Client: What are the two sequences?

Consultant: The target is MIF4G domain-containing protein B-like from Clupeocephala, possibly just one domain of it: MRLHSVQNCSELFEHLTVSFELSNVIVDQSLKDQIFSREAGRICYTIIQAEAKQTNGNVFRRNLLNRLQQKFKAREETRKRSTQEWVCLVSFICNIFDYLKVKNCLLF

The starting binder is a nanobody, numbered sequentially along its chain: QVQLVESGGGLVQAGGSLRLSCAASGFTSRIYIMAWYRQAPGKEREWVAAIILIVSETKYADSVKGRFTISRDNAKNTVYLQMNSLKPEDTAVYYCYVLSYGLYWGQGTQVTVSA

Folding the sequences together gives this model.
């Protein structure tokens, strides 16, 4: 059943909560798993496009971008603390920007 | 405790079909993505197909579009990969993958496609 038939606040609230949770989980796992970090941009793009077809369709995108900005601002601390996490962060950001086509991002 | 059990691999002639299954059990957190990856000898593991459950979307790698179909049994936490028109280049170990609170990989099932 598609979400376009949602008729009550409880169902809407659960959908928004899941979108928020999913963006957090994807970011966290992308920083821990190099295989996932190289592919996560495709997954994020797919979710963003599917979300955009719905009436409340930008919760995932907004939280994802907010979390990426936070991680990017802390990138020097991350590089000093963990080379593996830093490599994952760079791979994730590069992959997601390739799919989102963000050409003027000062994040790099 | 979390388990992912793949089955359905085997030897098949080119042009043939196989159906892979992955039974997911023991998850206490919501499952967001169920997917298949594969790894051919001497290559890196590559994505094949995914179901993104929150938005009810399926996605496929270009190399398998039109030949493979990913699906899920809504009554069970089981994901399937229907593989049709198999080619020798599809030979690989196929891994089930689940994103929940954490990343979970299956043990893999071998698919071998002979000429």
């Amino acid at each position: 059943m598609r979400l376009h038939s949602v008729q009550n606040c409880s169902e809407l609230f659960e959908h928004l909560t899941v979108s928020f949770e999913l963006s957090n989980v994807i970011v966290d796992q992308s920083l821990k798993d190099q295989i996932f970090s190289r592919e996560a941009g495709r997954i994020c793009y797919t979710i963003i496009q599917a979300e955009a077809k719905q009436t409340n369709g930008n919760v995932f995108r907004r939280n994802l971008l907010n979390r990426l900005q936070q991680k990017f601002k802390a990138r020097e601390e991350t590089r000093k603390r963990s080379t593996q996490e830093w490599v994952c962060l760079v791979s994730f950001i590069c992959n997601i920007f390739d799919y989102l086509k963000v050409k003027n991002c000062l994040l790099f | 405790q979390v388990q992912l059990v793949e089955s359905g691999g085997g030897l098949v002639q080119a042009g043939g079909s196989l159906r892979l299954s992955c039974a997911a059990s023991g998850f206490t957190s919501r499952i967001y993505i169920m997917a298949w990856y594969r790894q051919a000898p001497g290559k890196e593991r590559e994505w094949v197909a995914a179901i993104i459950l929150i938005v009810s979307e399926t996605k496929y790698a270009d190399s398998v579009k039109g030949r493979f179909t990913i699906s899920r049994d809504n009554a069970k936490n089981t994901v399937y990969l229907q593989m049709n028109s198999l080619k020798p280049e599809d030979t690989a170990v196929y891994y089930c993958y689940v994103l929940s609170y954490g990343l979970y990989w299956g043990q893999g099932t071998q698919v071998t496609v002979s000429a």

Client: Where does it sit?

Consultant: On a mostly helical surface, where the target's hydrophobic V18, L22, V25, I35, F36, I43 and I47 mix with its charged E21, R38 and R42. All three CDR loops and part of the binder's framework take part. The structures and outcomes here are computed, and none has been measured. Each candidate is compared with the parent, the best design up to that point.

Client: What does S to R at position 100, in CDR3, do?

Consultant: The calculation disfavors it. The serine only grazes target V25, and the arginine version has no reliable pose. A long, charged side chain may be hard to accommodate here.

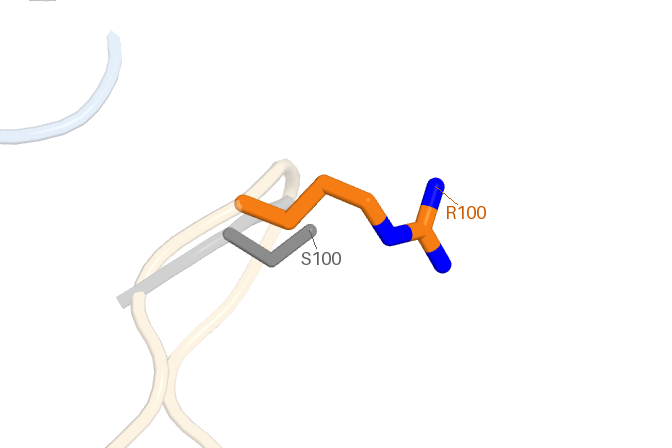
S to R at position 100, with no target residue near enough to draw; close-ups show old side chains gray, new ones orange and target residues blue. Each close-up shows one of several predicted models, with close polar atoms joined by dashes; a bond that most other predictions lack is treated as absent in the text.

Client: And E to D at position 57, in CDR2?

Consultant: It is inferior by the score. The glutamate rests against target A50 and forms a salt bridge with target K53. Aspartate keeps the charge but is one carbon shorter, so reach may matter, though its pose is too uncertain to tell.

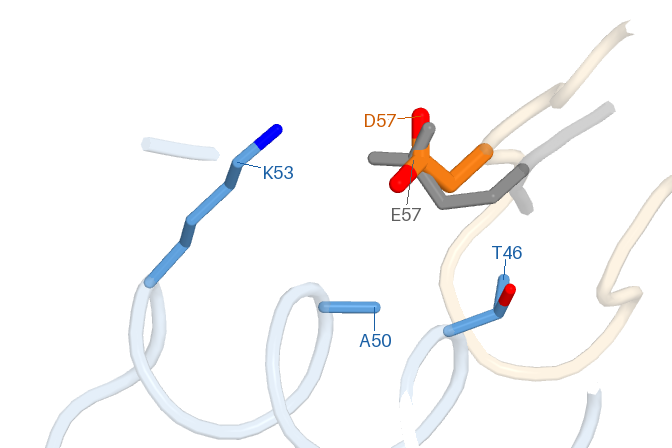
E to D at position 57, with target T46, A50 and K53.

Client: What about G to I at position 102, in CDR3?

Consultant: This swap is favored by the calculation and enters the parent. Glycine hardly meets target Q29, whereas isoleucine packs against it, plausibly by covering the nonpolar part of that side chain.

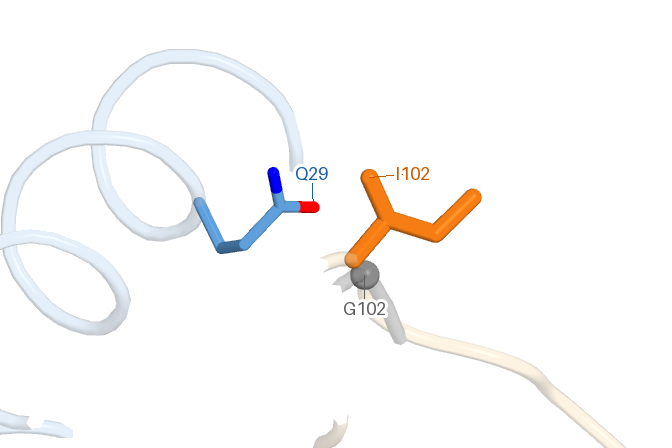
G to I at position 102, with target Q29.

Client: Suppose we combine I to G at position 54, K to A at 59 and L to A at 103?

Consultant: That candidate is superior by the score, so all three are carried forward. Each smaller residue gives up packing on the target: position 54 on V18 and L22, position 59 on T46, and position 103 on Q29, D33 and F36, along with a backbone hydrogen bond to Q29.

Elsewhere, binder Y32 shifts from target V18 to V25, binder I33 reaches target I26, and binder Y60 gains a backbone hydrogen bond to target R42. Binder Y37 and I102 lose some packing. Less bulk may let the nanobody settle differently, but no single swap can take the credit.

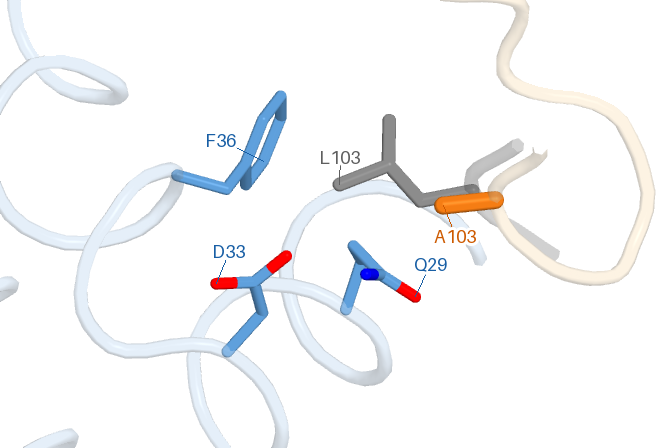
L to A at position 103, with target Q29, D33 and F36.

Client: How does E to I at position 57 fare?

Consultant: It is strongly disfavored. In this parent the glutamate lies against target T46 and A50, and isoleucine keeps only A50. Binder I52 also loses target T46, and binder V55 loses target A50, suggesting that the branched side chain unsettles CDR2.

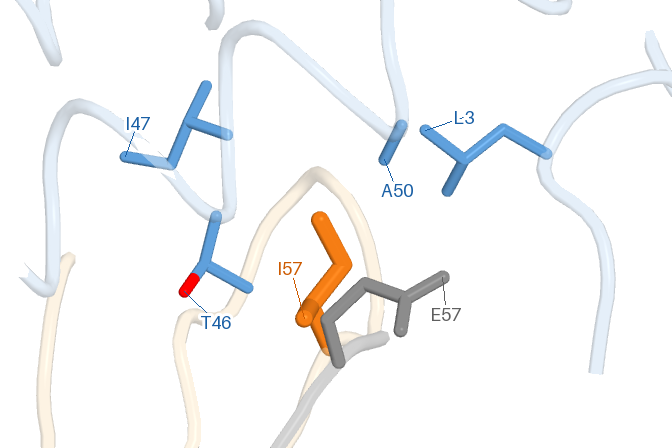
E to I at position 57, with target L3, T46, I47 and A50.

Client: And G to P at position 54, with E to S at 57 and A to K at 59?

Consultant: The score finds that far inferior, and the pose is unreliable. Proline restricts a flexible backbone, serine lacks glutamate's reach toward target T46 and A50, and lysine returns a positive charge near target R42. Any of these could contribute.

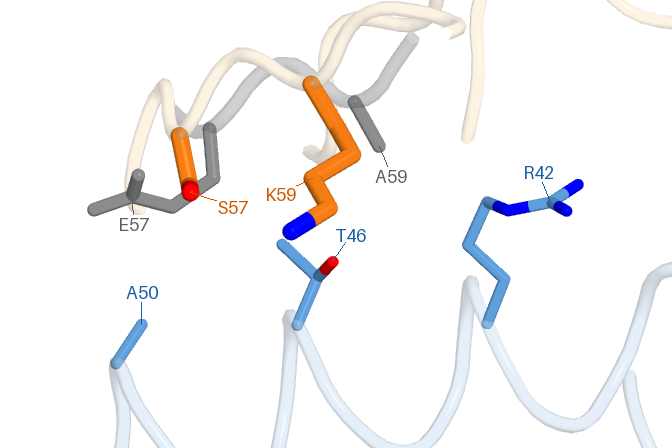
E to S at position 57 and A to K at 59, with target R42, T46 and A50.

Client: In CDR1, what about R to G at position 30?

Consultant: The calculation disfavors it heavily. Arginine lies against target V18 and forms a salt bridge with target E21, while glycine makes no lasting contact. A long, positive side chain seems well suited to this acidic edge.

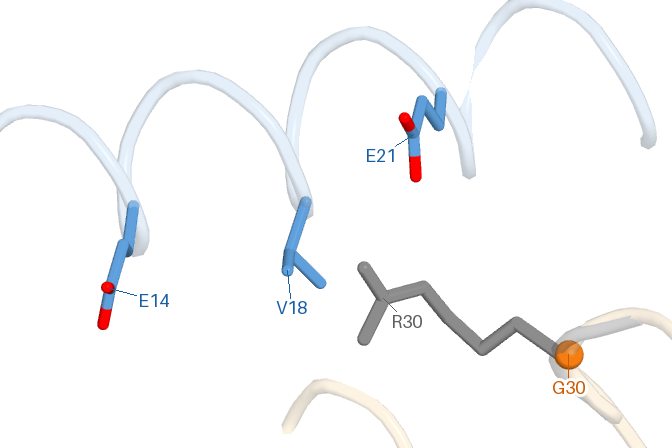
R to G at position 30, with target E14, V18 and E21.

Client: What happens with Y to R at position 32?

Consultant: It is far inferior by the score. Tyrosine hydrogen-bonds to target E21 and packs against target E21, L22 and V25. Arginine gains a salt bridge to E21 but packs only on V25, and binder R30 loses target V18. Charge pairing apparently cannot replace the ring's broad coverage.

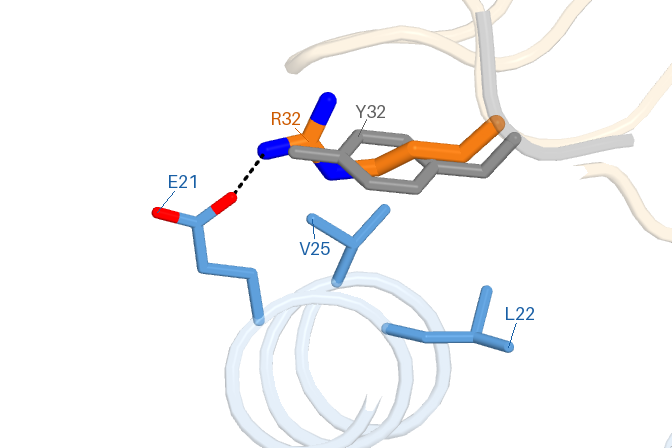
Y to R at position 32, with target E21, L22 and V25.

Client: And that same swap with I to Q at position 102 and A to H at 103?

Consultant: The combination is strongly disfavored, with no dependable pose. The parent's I102 and A103 only brush target K32 and Q29, respectively. Since the arginine alone is so costly, this says little about the CDR3 swaps.

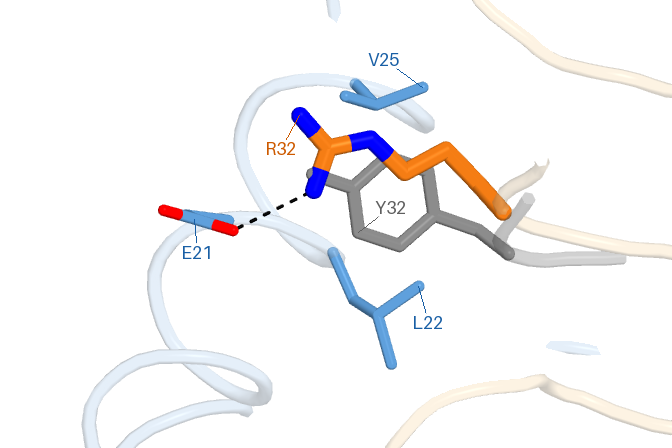
Y to R at position 32 in the three-swap candidate, with target E21, L22 and V25.

Client: How about L to I at position 99, in CDR3?

Consultant: The score rates it inferior. Both isomers pack against target V25, Q29 and F36, so their own contacts do not explain the result. Binder I33 does trade target I43 for L22, which may reflect a shifted fit.

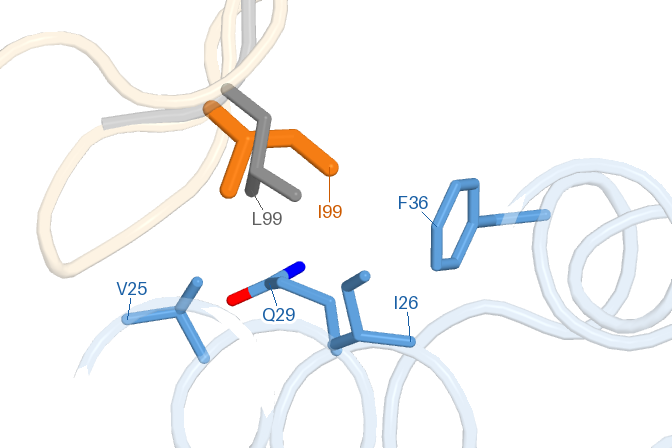
L to I at position 99, with target V25, I26, Q29 and F36.

Client: And V to L at position 55, in CDR2?

Consultant: That is disfavored by the calculation. Valine meets target I47 and A50, but leucine keeps only I47. Binder I52 and E57 both lose target T46, so the extra length may displace the loop.

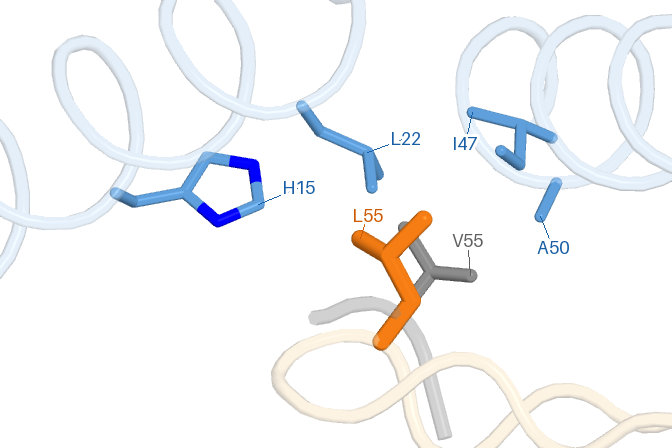
V to L at position 55, with target H15, L22, I47 and A50.

Client: What does A to D at position 59 do?

Consultant: It is about level by the score, so the parent keeps alanine. Where alanine only skims target R42 and T46, aspartate forms a salt bridge to the first and a hydrogen bond to the second. The cost of taking a charge out of water may offset those bonds.

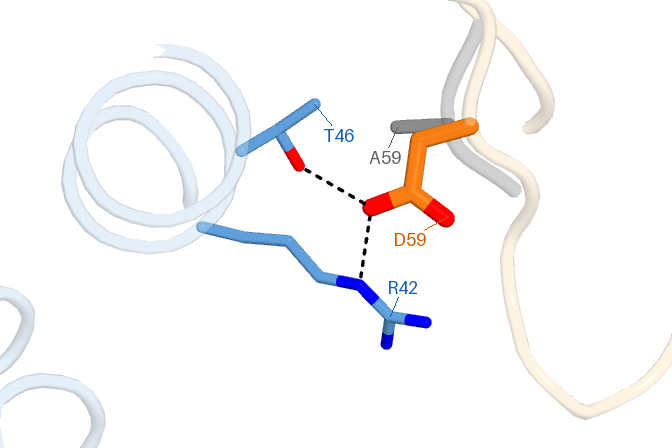
A to D at position 59, with target R42 and T46.

Client: What about I to L at position 33, in CDR1?

Consultant: The calculation disfavors this one. Isoleucine spans target I26 and I43, while leucine meets only I43. With size and hydrophobicity alike, the branching pattern is the likely difference.

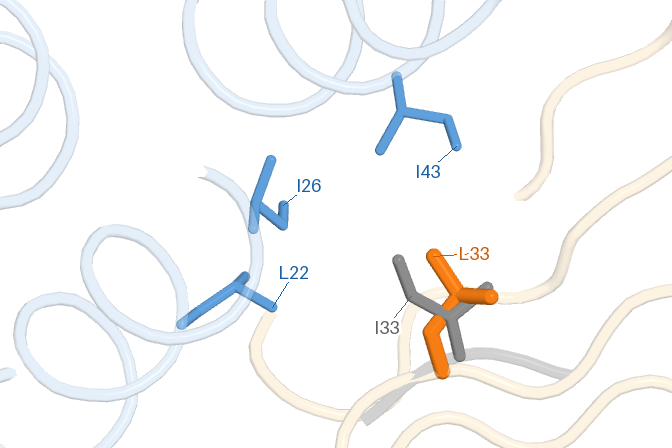
I to L at position 33, with target L22, I26 and I43.

Client: Suppose we take R to Y at position 30, Y to E at 32 and A to G at 103?

Consultant: By the score, that is far inferior. Position 30 loses steady contact with the target, and position 32 keeps only target V25, so both links to target E21 disappear. The glycine gains a backbone hydrogen bond to target Q29, but the individual effects cannot be separated here.

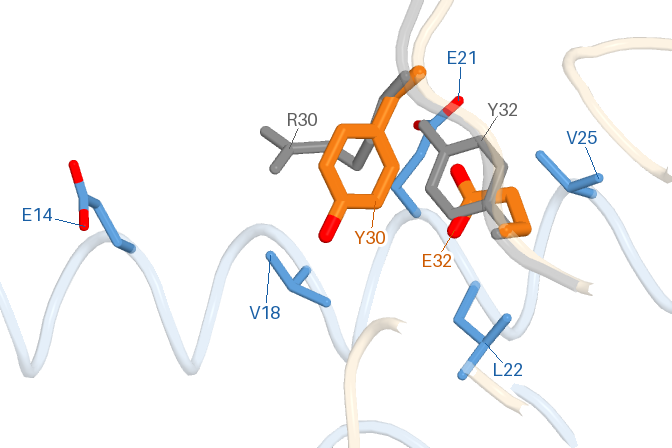
Y to E at position 32 and R to Y at 30, with target E14, V18, E21, L22 and V25.

Client: And R to Y at position 30 alone?

Consultant: It is strongly disfavored. Tyrosine preserves the packing on target V18 but cannot form the salt bridge to target E21. Together with the glycine result, this points to arginine's charge as the important feature.

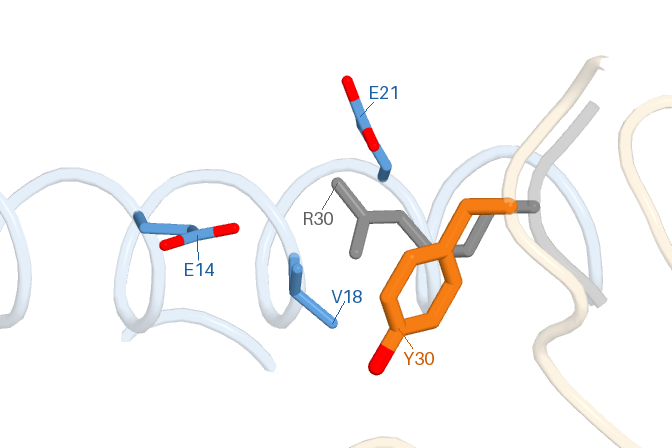
R to Y at position 30, with target E14, V18 and E21.

Client: What about T to P at position 58, in CDR2?

Consultant: This candidate is superior by the score and becomes the parent. Threonine only grazes target T46, and proline has no steady contact, so the effect is probably indirect, perhaps through a stiffer backbone.

In the framework, binder E44 gains packing on target R38 and binder W47 gains a backbone hydrogen bond to target E39, although binder E46 comes close to that same negative residue. Meanwhile binder V55 loses target A50, and binder E57 loses target T46 and A50.

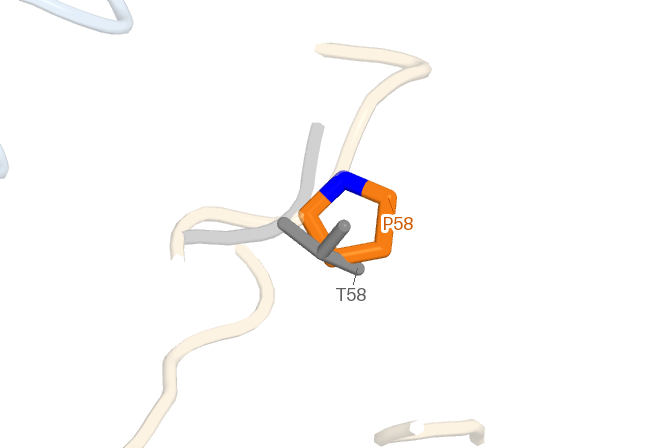
T to P at position 58, with no target residue near enough to draw.

Client: How does Y to E at position 32 fare alone?

Consultant: The calculation strongly disfavors it and yields no trustworthy pose. The swap removes the ring that covers target L22 and V25, as the arginine did, and a negative charge might also repel target E21.

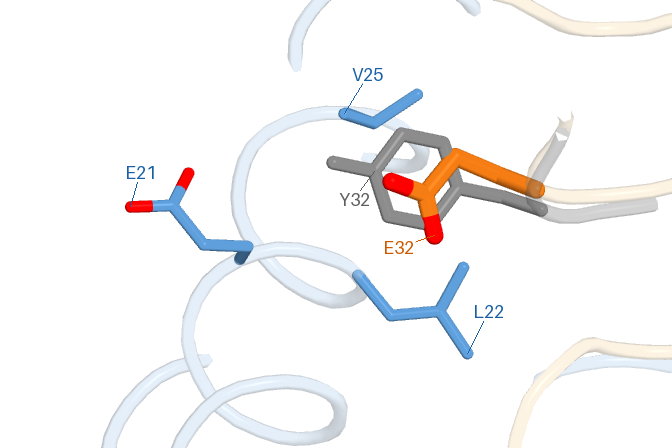
Y to E at position 32, with target E21, L22 and V25.

Client: And I to R at position 52, in CDR2?

Consultant: It is far inferior by the score. Isoleucine nestles among target L22, I43, T46 and I47. Arginine hydrogen-bonds to T46 and the backbone of I43, but loses L22, and binder I33, E44 and R45 lose contacts too. This largely hydrophobic patch seems a poor home for a long, charged side chain.

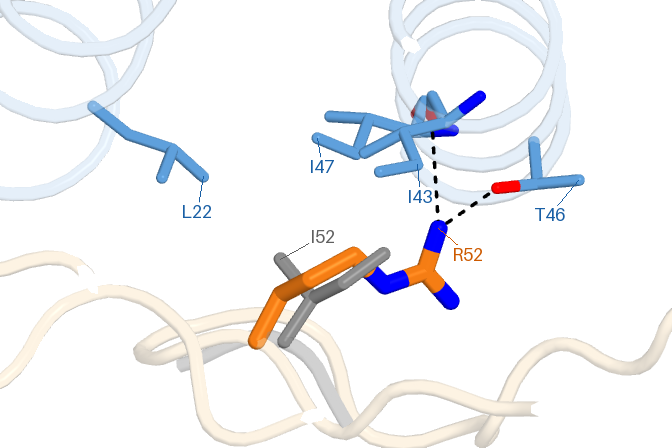
I to R at position 52, with target L22, I43, T46 and I47.

Client: What about R to P at position 30, I to F at 52 and A to F at 59?

Consultant: That set is heavily disfavored. Proline gives up this parent's salt bridges to target E14 and E21. Both phenylalanines lose packing on target T46, with position 59 moving to target R42, and some framework packing goes as well. Losing the arginine could be enough, so the rings cannot be judged separately.

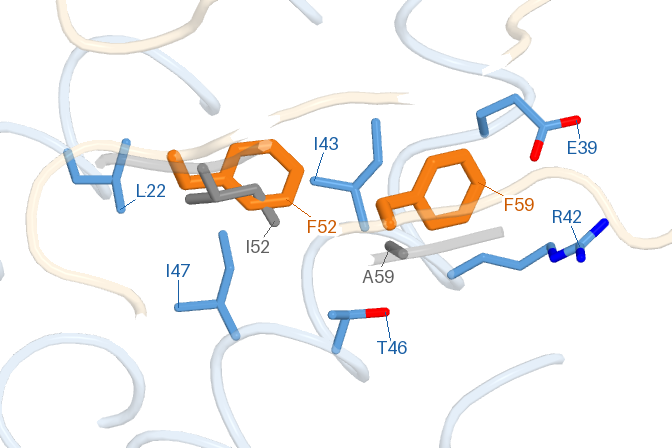
I to F at position 52 and A to F at 59, with target L22, E39, R42, I43, T46 and I47.

Client: Which design is best overall?

Consultant: The one with I to G at position 54, T to P at 58, K to A at 59, G to I at 102 and L to A at 103. It is far superior to the start by the score, and its predicted interface is confident: QVQLVESGGGLVQAGGSLRLSCAASGFTSRIYIMAWYRQAPGKEREWVAAIILGVSEPAYADSVKGRFTISRDNAKNTVYLQMNSLKPEDTAVYYCYVLSYIAYWGQGTQVTVSA

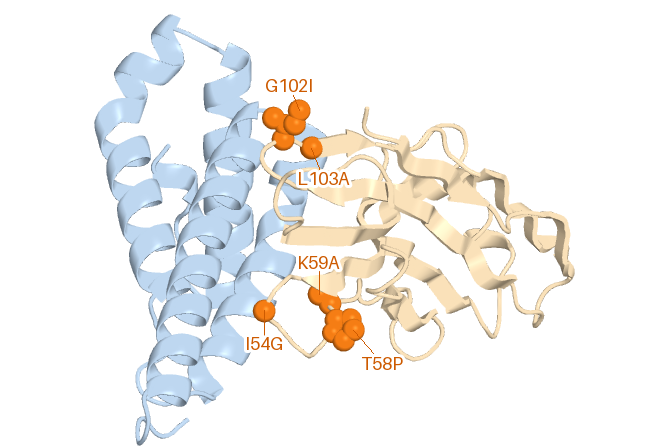
The final complex, with the target pale blue, the binder pale orange and the side chains that differ from the start as orange spheres.

Client: So what does this target want from a binder?

Consultant: The predictions favor a positive side chain at binder position 30, facing target E14 and E21, and tyrosine at 32, bonding to target E21 while covering L22 and V25. They favor aliphatic residues of the right shape in the middle: isoleucine at 33 and 52 around target I43, valine at 55 on target I47, and leucine at 99 on target V25. Binder Y37, Y97 and W105 cover target I35 and F36, and binder E44 pairs with target R38, though these four are untested.

Around that core, the calculation favors glutamate at 57, proline at 58, isoleucine at 102 and, as a group, small residues at 54, 59 and 103. It argues against removing the charge at 30, putting one at 32, 52 or 100, and assuming that similar hydrophobic residues are interchangeable. Here, a new salt bridge or hydrogen bond is no guarantee of stronger predicted binding, especially when it costs packing.